Researcher: The target is a nucleoplasmin-like domain-containing protein from Trichomonas vaginalis, or possibly one domain of it. The site is mostly beta strand, with nonpolar and charged side chains.

Target: METITIPYGKKVKVTVPSDSETTLTINGAAISVEKEIPTSGRVVIYLSSIQNGKAGPEIAIAPLTIGKAETCKLDYIFEPTNQFILSTKGDKIDVVVHTYLMNFEKPEIEILE

Starting minibinder, 72 residues: GRPRRTLAFVEIDRRDKAKDDDKDVLEVEVKAFYREGGKARKITFYVFVDATASDAEIRRIALETARAALAQ

Backbone model:
């Protein structure tokens, strides 16, 4: 399992390795606890799939609220070579997304501005 | 690319009051059920609509968003 941090205000591009024998699964998301978090606040995680170098529409996949809903389950699946962008909207809160690939494989991760 | 995805139907599971950029909205949880390469699959996503939106408008937006999500 690989945990991807999405810092507030950043976009994170993820690429499934071309030589992967399996799909990448996004199976969860949570508010990051690596930094001190506010006592209240809300953030929504968005996902955009990339096709032929073009990002598609941003889809809200995980609304998270401190003190109410700090985690959620996801079941998004991507094939080898697929790329997608993760981002957030809302309060100044970092989030994490949990992914899975077999055989200790790791996705390629690039932080965008 | 990606195997062809065919939307079968959407379900609206839950509607909650929320804030989006300090505006009162309904946070609508949607499941889109589709087929991909002969397999039945689903995704869960969210749409944020005006707190006064009708059921018909909510369903229209949910379907439109599902189609966009699956076309990627």
């Amino acid at each position: 399992m690989e945990t991807i941090t999405i810092p507030y205000g950043k976009k994170v591009k993820v690429t499934v390795p071309s030589d992967s024998e399996t799909t990448l699964t996004i199976n969860g998301a949570a508010i990051s606890v690596e930094k001190e978090i506010p006592t209240s606040g809300r953030v929504v995680i968005y996902l955009s799939s990339i096709q032929n170098g073009k990002a598609g529409p941003e889809i809200a996949i995980a609304p998270l609220t401190i003190g109410k809903a700090e985690t959620c389950k996801l079941d998004y699946i991507f094939e080898p070579t697929n790329q997608f962008i993760l981002s957030t909207k809302g309060d100044k809160i970092d989030v994490v997304v949990h992914t899975y690939l077999m055989n200790f494989e790791k996705p390629e991760i690039e932080i965008l501005e | 690319g990606r195997p062809r995805r065919t939307l079968a139907f959407v379900e609206i599971d839950r509607r909650d009051k929320a804030k989006d950029d300090d505006k009162d909205v309904l946070e609508v949880e949607v499941k889109a059920f589709y087929r991909e390469g002969g397999k039945a699959r689903k995704i869960t996503f969210y749409v944020f609509v005006d707190a006064t939106a009708s059921d018909a408008e909510i369903r229209r937006i949910a379907l439109e968003t599902a189609r966009a999500a699956l076309a990627q």

Modeller: All structures and outcomes here are computed predictions, untested by experiment. The binder's third strand pairs with the target's backbone at Ala60, while its helix lies against target Ile59. Each variant is compared with the parent, the best design so far.

Researcher: What about Lys19 to Arg in the binder's first strand, with Ala69 to Leu in its helix?

Modeller: The pair is predicted to bind worse. Lys19 has a backbone hydrogen bond to target Arg42, and Ala69 rests against target Ile59. The variant has no reliable placement, so the contacts can't explain the loss.

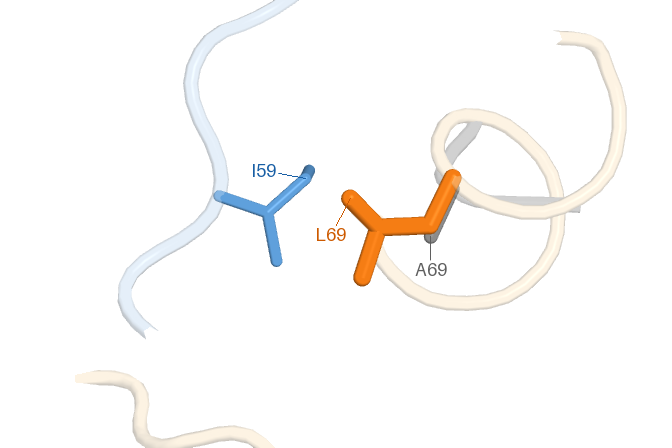
Ala69 to Leu overlaid on the parent's pose near target Ile59, with the old side chain gray, the new one orange and target residues blue. The close-ups each come from a single predicted structure, whose polar contacts are dashed; the text follows the consensus of the predictions, so the two can differ.

Researcher: And Arg5 to Gln, in a loop, with Ala18 to Asn, in the first strand?

Modeller: Together they are predicted to diminish binding. The original residues only graze target Ile77 and Arg42, respectively, and the variant's position is too uncertain to suggest a cause.

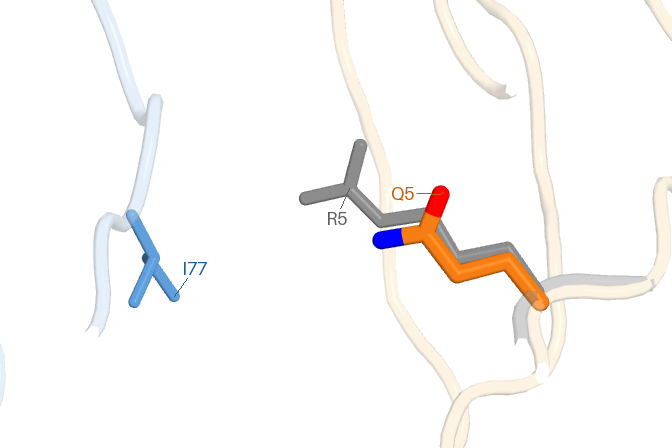
Arg5 to Gln on the parent's pose, beside target Ile77.

Researcher: Lys19 to Leu with Asp21 to Arg?

Modeller: This variant is predicted to bind worse, and its docking is uncertain. Loop residue Asp21 forms a salt bridge with target Lys89, so reversing its charge may cause repulsion, though Leu19 could also be responsible.

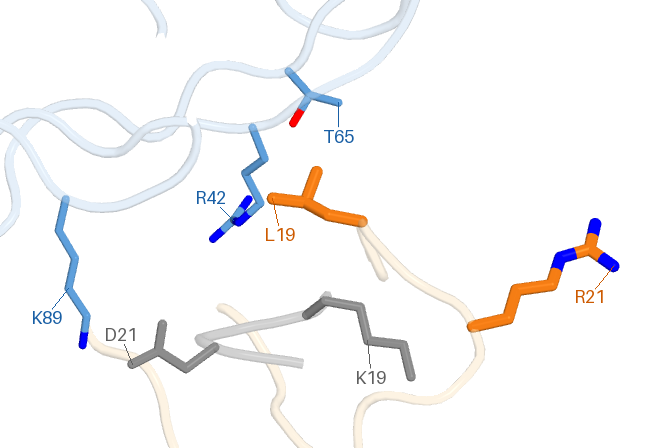
Lys19 to Leu and Asp21 to Arg on the parent's pose, with target Arg42, Thr65 and Lys89.

Researcher: What does Gly1 to Asn do?

Modeller: Predicted binding is essentially unchanged. Neither residue makes a lasting contact with the target, and the starting design remains the parent.

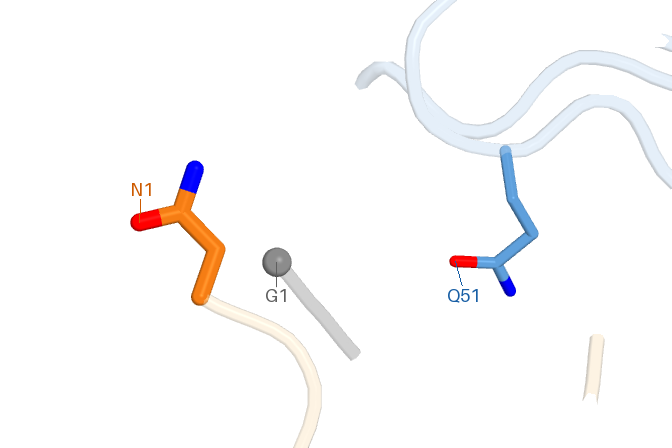
Gly1 to Asn, with target Gln51.

Researcher: At the other end, Gln72 to Leu?

Modeller: It is predicted to boost binding, and becomes the parent. Gln72 hydrogen-bonds to target Ser49 and the backbone of Pro57. Leucine instead nestles among target Leu47, Ser48, Ser49, Ile59 and Tyr76, and covering that largely nonpolar patch probably outweighs the lost bonds. Binder Ala68 also gains contact with target Pro57, and binder Ala71 a backbone hydrogen bond to target Ser49.

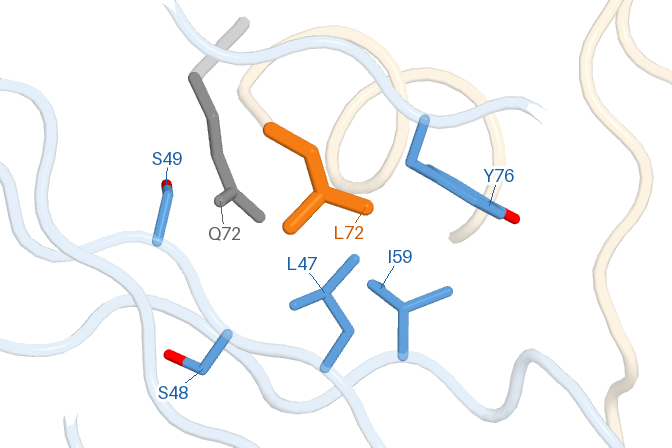
Gln72 to Leu, with the old binder overlaid on the new pose, among target Leu47, Ser48, Ser49, Ile59 and Tyr76.

Researcher: How does Ala18 to Asp fare?

Modeller: It is predicted to bind far worse. An acid near target Arg42 might seem attractive, but no dependable binding mode emerges. Aspartate's poor fit to beta strands is one possible reason.

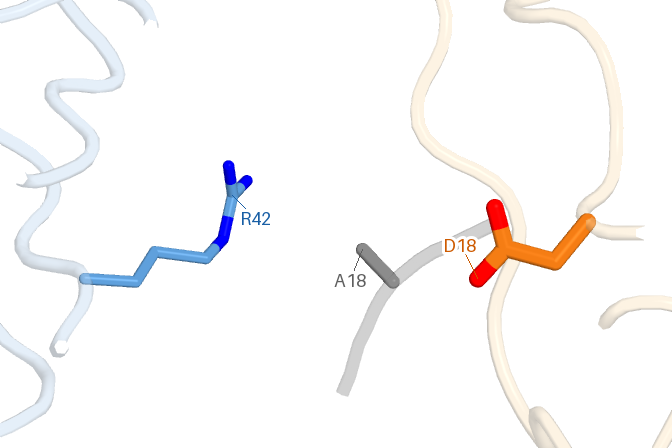
Ala18 to Asp on the parent's pose, near target Arg42.

Researcher: Leu72 to Asn?

Modeller: That is predicted to diminish binding. Asparagine leaves the nonpolar patch and just brushes target Gln51, while binder Ala71 loses its bond to target Ser49. Similar size apparently can't replace leucine's hydrophobicity.

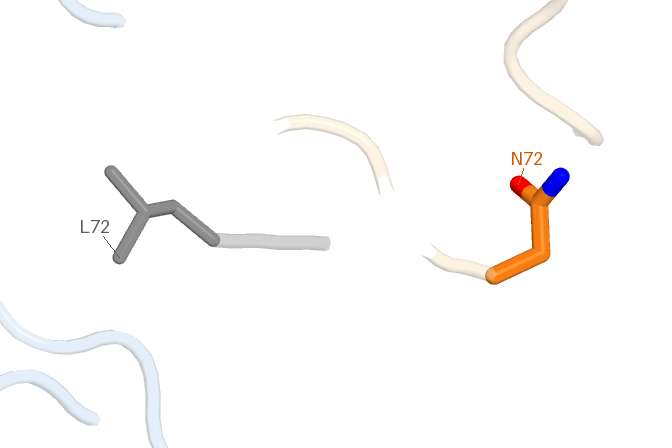
Leu72 to Asn, with the old binder overlaid on the new pose.

Researcher: In the third strand, Phe45 to Leu with Phe48 to Glu?

Modeller: The variant is predicted to bind much worse, with no trustworthy pose. Phe45 lies against target Ile59, and Phe48 covers target Val44 and Ala60. Shrinking one and charging the other plausibly spoils this nonpolar packing, though their effects can't be separated.

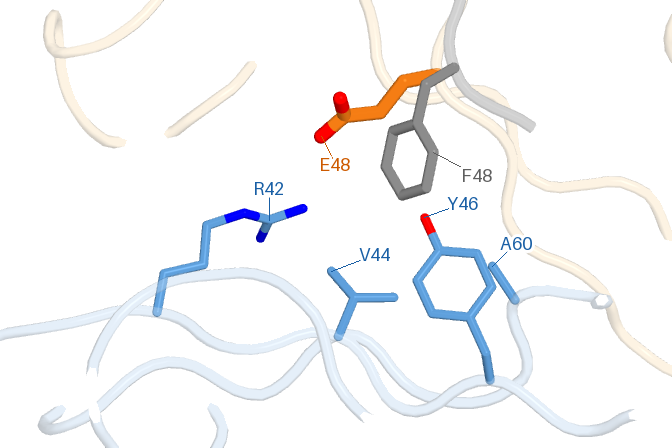
Phe48 to Glu on the parent's pose, with target Arg42, Val44, Tyr46 and Ala60.

Researcher: Phe48 to Leu, with Ala68 to Trp in the helix?

Modeller: These are predicted to diminish binding sharply. Leu48 gives up target Val44 and Ala60, only skimming the target's Arg42 and Tyr46. Trp68 meets target Pro57, as alanine does, but binder Ala69, Ala71 and Leu72 lose contacts. Either lost aromatic coverage or a crowded helix could be responsible.

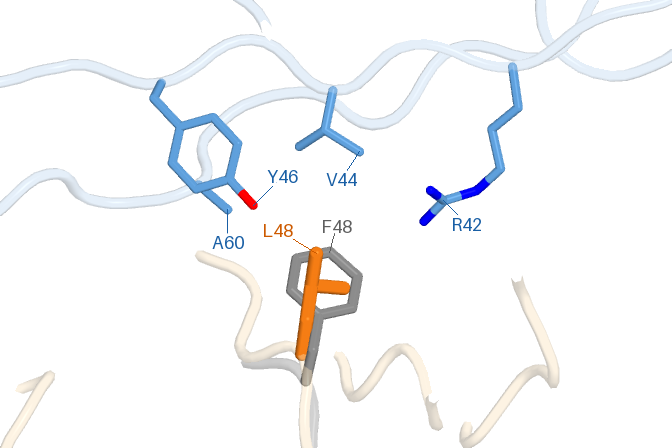
Phe48 to Leu, with target Arg42, Val44, Tyr46 and Ala60.

Researcher: Ala18 to Val with Asp21 to Glu?

Modeller: This pair is predicted to bind better, and both carry into the new parent. Valine sits against target Arg42, which alanine hardly reaches, although binder Phe48 loses target Ala60. Position 21 has no stable contact in either design. Valine's preference for strands may help, but neither substitution is isolated.

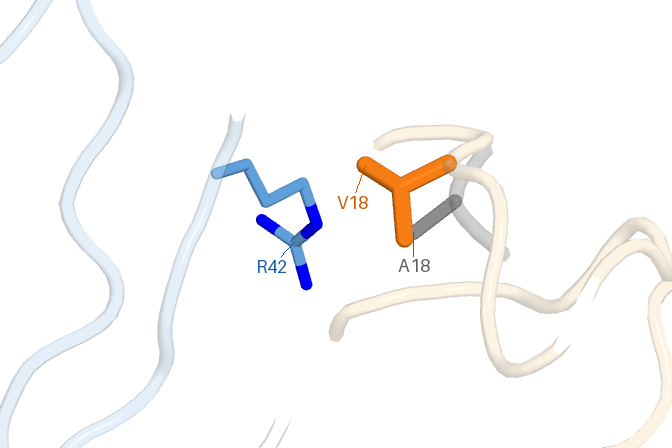
Ala18 to Val, beside target Arg42.

Researcher: The binder's Tyr46 to Val, in the third strand, with Ala69 to Trp?

Modeller: The combination is predicted to bind worse. Val46 keeps the backbone pairing with target Ala60 and contact with Pro63, but no longer covers Ala60 and Ile61. Trp69 spreads from target Ile59 across the patch Leu72 uses and on to target Phe78. The binder shifts, and its Ala68 and Ala71 lose their contacts, perhaps displaced by the large ring.

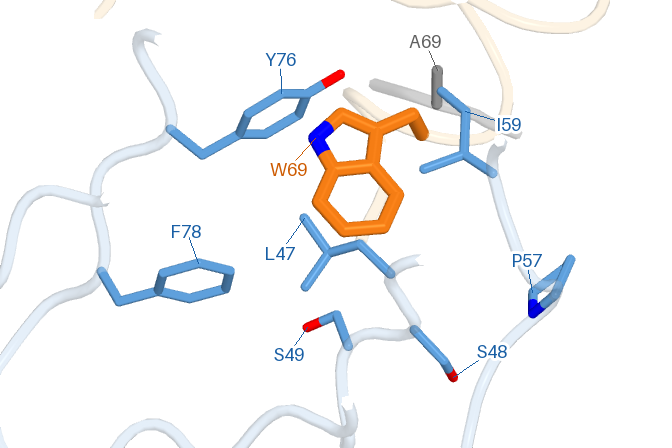
Ala69 to Trp, with target Leu47, Ser48, Ser49, Pro57, Ile59, Tyr76 and Phe78.

Researcher: Gly1 to Asn, with Asp20 to His in the first strand?

Modeller: They are predicted to boost binding, and the parent now takes both. Asp20, which bridges to target Lys89 in the starting design, has no persistent partner by this stage. Histidine lays its ring against the target's Val44 and Tyr46 and hydrogen-bonds to that tyrosine. Asn1 makes no lasting contact and is neutral alone in the earlier variant, so His20 is the likely contributor.

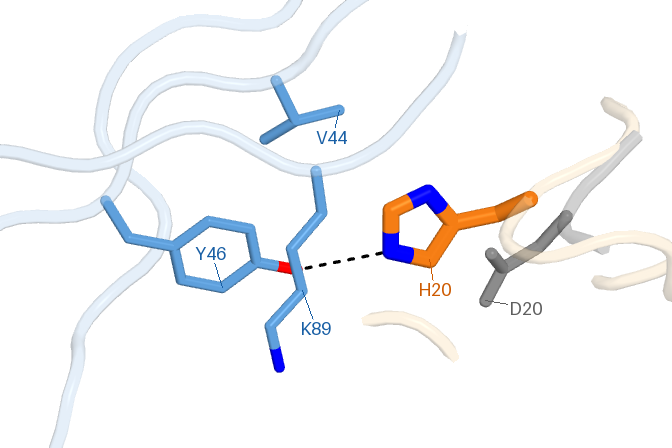
Asp20 to His, with target Val44, Tyr46 and Lys89.

Researcher: Glu21 to Trp, with Glu27 to Trp in the second strand?

Modeller: That variant is predicted to bind far worse. Trp21 gains contact with target Lys89 and Gly90. Trp27 lies against target Arg42 and Pro63, but can't form glutamate's salt bridge with Arg42, and binder His20 loses its contacts. The added bulk seems poor compensation.

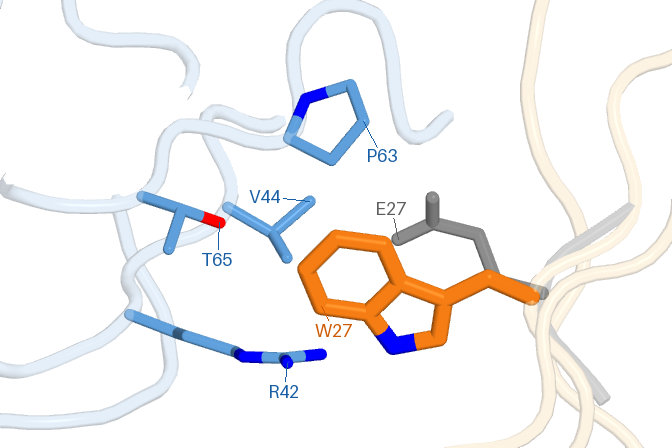
Glu27 to Trp, with target Arg42, Val44, Pro63 and Thr65.

Researcher: Glu27 to Asp with Ala69 to Phe?

Modeller: These are predicted to diminish binding greatly. Aspartate keeps the charge but seems too short for the salt bridge, scarcely reaching target Arg42 or Pro63. Phe69 adds contact with target Leu47 and Tyr76, while binder Phe45 loses target Ile59 and binder Ala68 loses target Pro57. Either substitution may be costly.

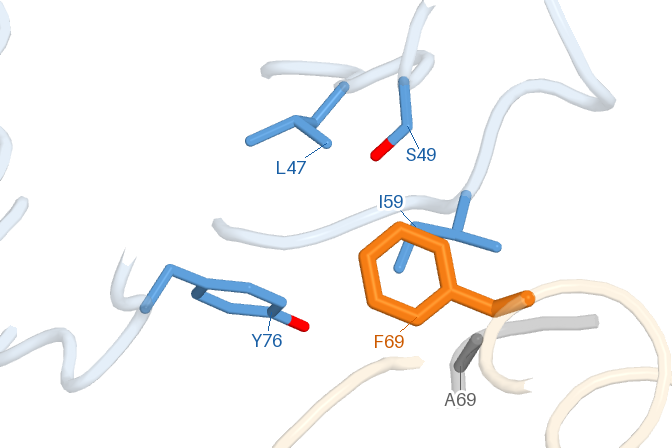
Ala69 to Phe, with target Leu47, Ser49, Ile59 and Tyr76.

Researcher: The binder's Tyr46 to Phe?

Modeller: Predicted binding stays about level, so the parent keeps tyrosine. Phenylalanine preserves the backbone pairing and the contacts with target Ala60, Ile61 and Pro63, suggesting the hydroxyl adds little.

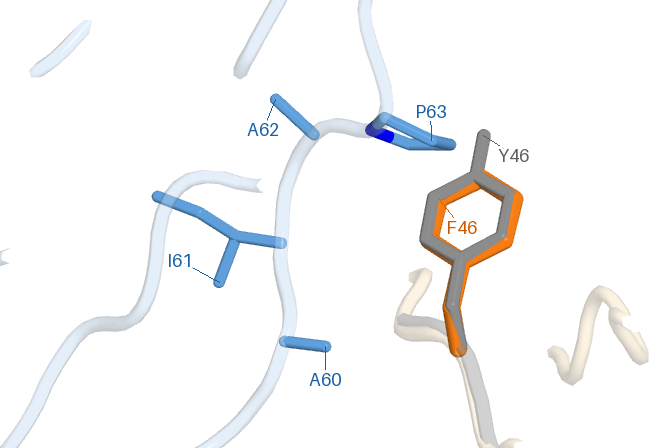
Binder Tyr46 to Phe, with target Ala60, Ile61, Ala62 and Pro63.

Researcher: Leu72 to Ile?

Modeller: Isoleucine is predicted to bind worse. It doesn't settle on the patch leucine fills, and binder Ala68 and Ala71 lose their contacts too. Since it branches closer to the backbone, shape probably matters here alongside hydrophobicity.

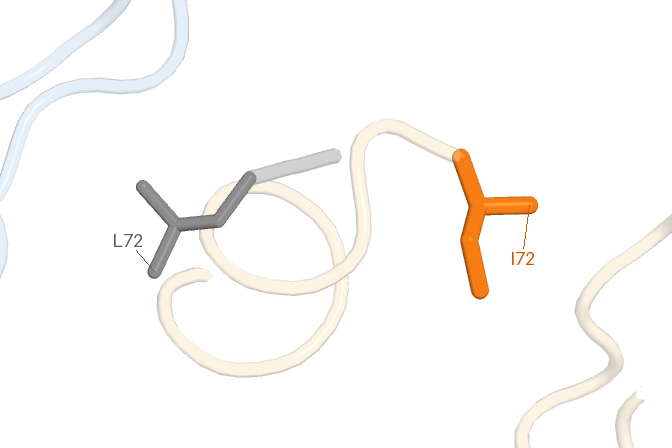
Leu72 to Ile, with the old binder overlaid on the new pose.

Researcher: Glu21 to Gly with Phe48 to Trp?

Modeller: The pair is predicted to bind much worse. Gly21 gives up only a faint contact with target Lys89, and Trp48 touches target Ala60 as well as Val44. However, binder Val18 loses target Arg42, and His20 loses target Val44 and its hydrogen bond. A looser loop or a larger ring could be unsettling the first strand.

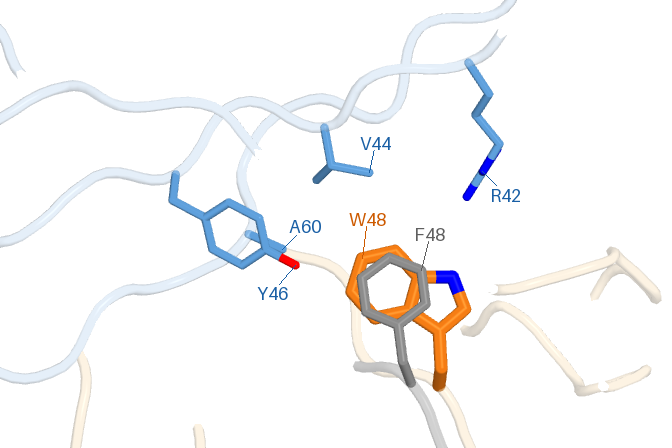
Phe48 to Trp, with target Arg42, Val44, Tyr46 and Ala60.

Researcher: Which design is best overall?

Modeller: The one carrying Asn1, Val18, His20, Glu21 and Leu72. It is predicted to bind far better than the start, with a confidently modelled interface.

Final sequence: NRPRRTLAFVEIDRRDKVKHEDKDVLEVEVKAFYREGGKARKITFYVFVDATASDAEIRRIALETARAALAL

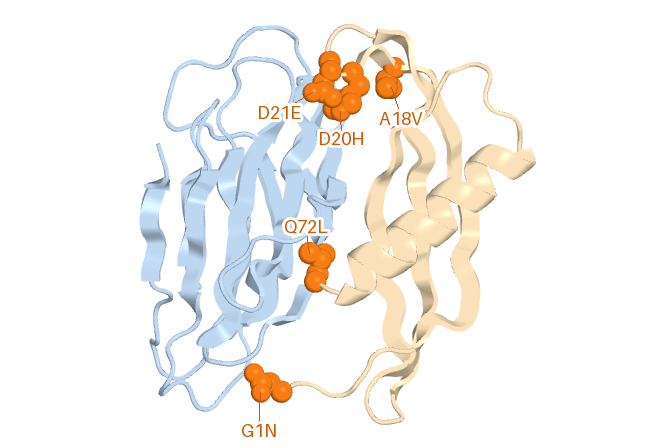
The final complex, with the target pale blue, the binder pale orange and side chains that differ from the start as orange spheres.

Researcher: So what does this target want from a binder?

Modeller: The predictions favor a paired strand with nonpolar contacts around it. Binder positions 44 and 46 make backbone bonds to target Tyr76 and Ala60, with tyrosine or phenylalanine at 46. Binder Ile43, Phe45 and Phe48 cover target Tyr76, Ile59 and Val44, respectively. Leucine at 72 suits the patch around target Leu47, Ile59 and Tyr76 better than glutamine, asparagine or isoleucine.

They also favor binder Val18 and Glu27 against target Arg42, and His20 against the target's Val44 and Tyr46. They disfavor aspartate at 18 and, on evidence from paired substitutions only, replacing Glu27 or Phe48, or enlarging the helix's Ala68 and Ala69. Bulky residues that add contacts locally often come with losses elsewhere.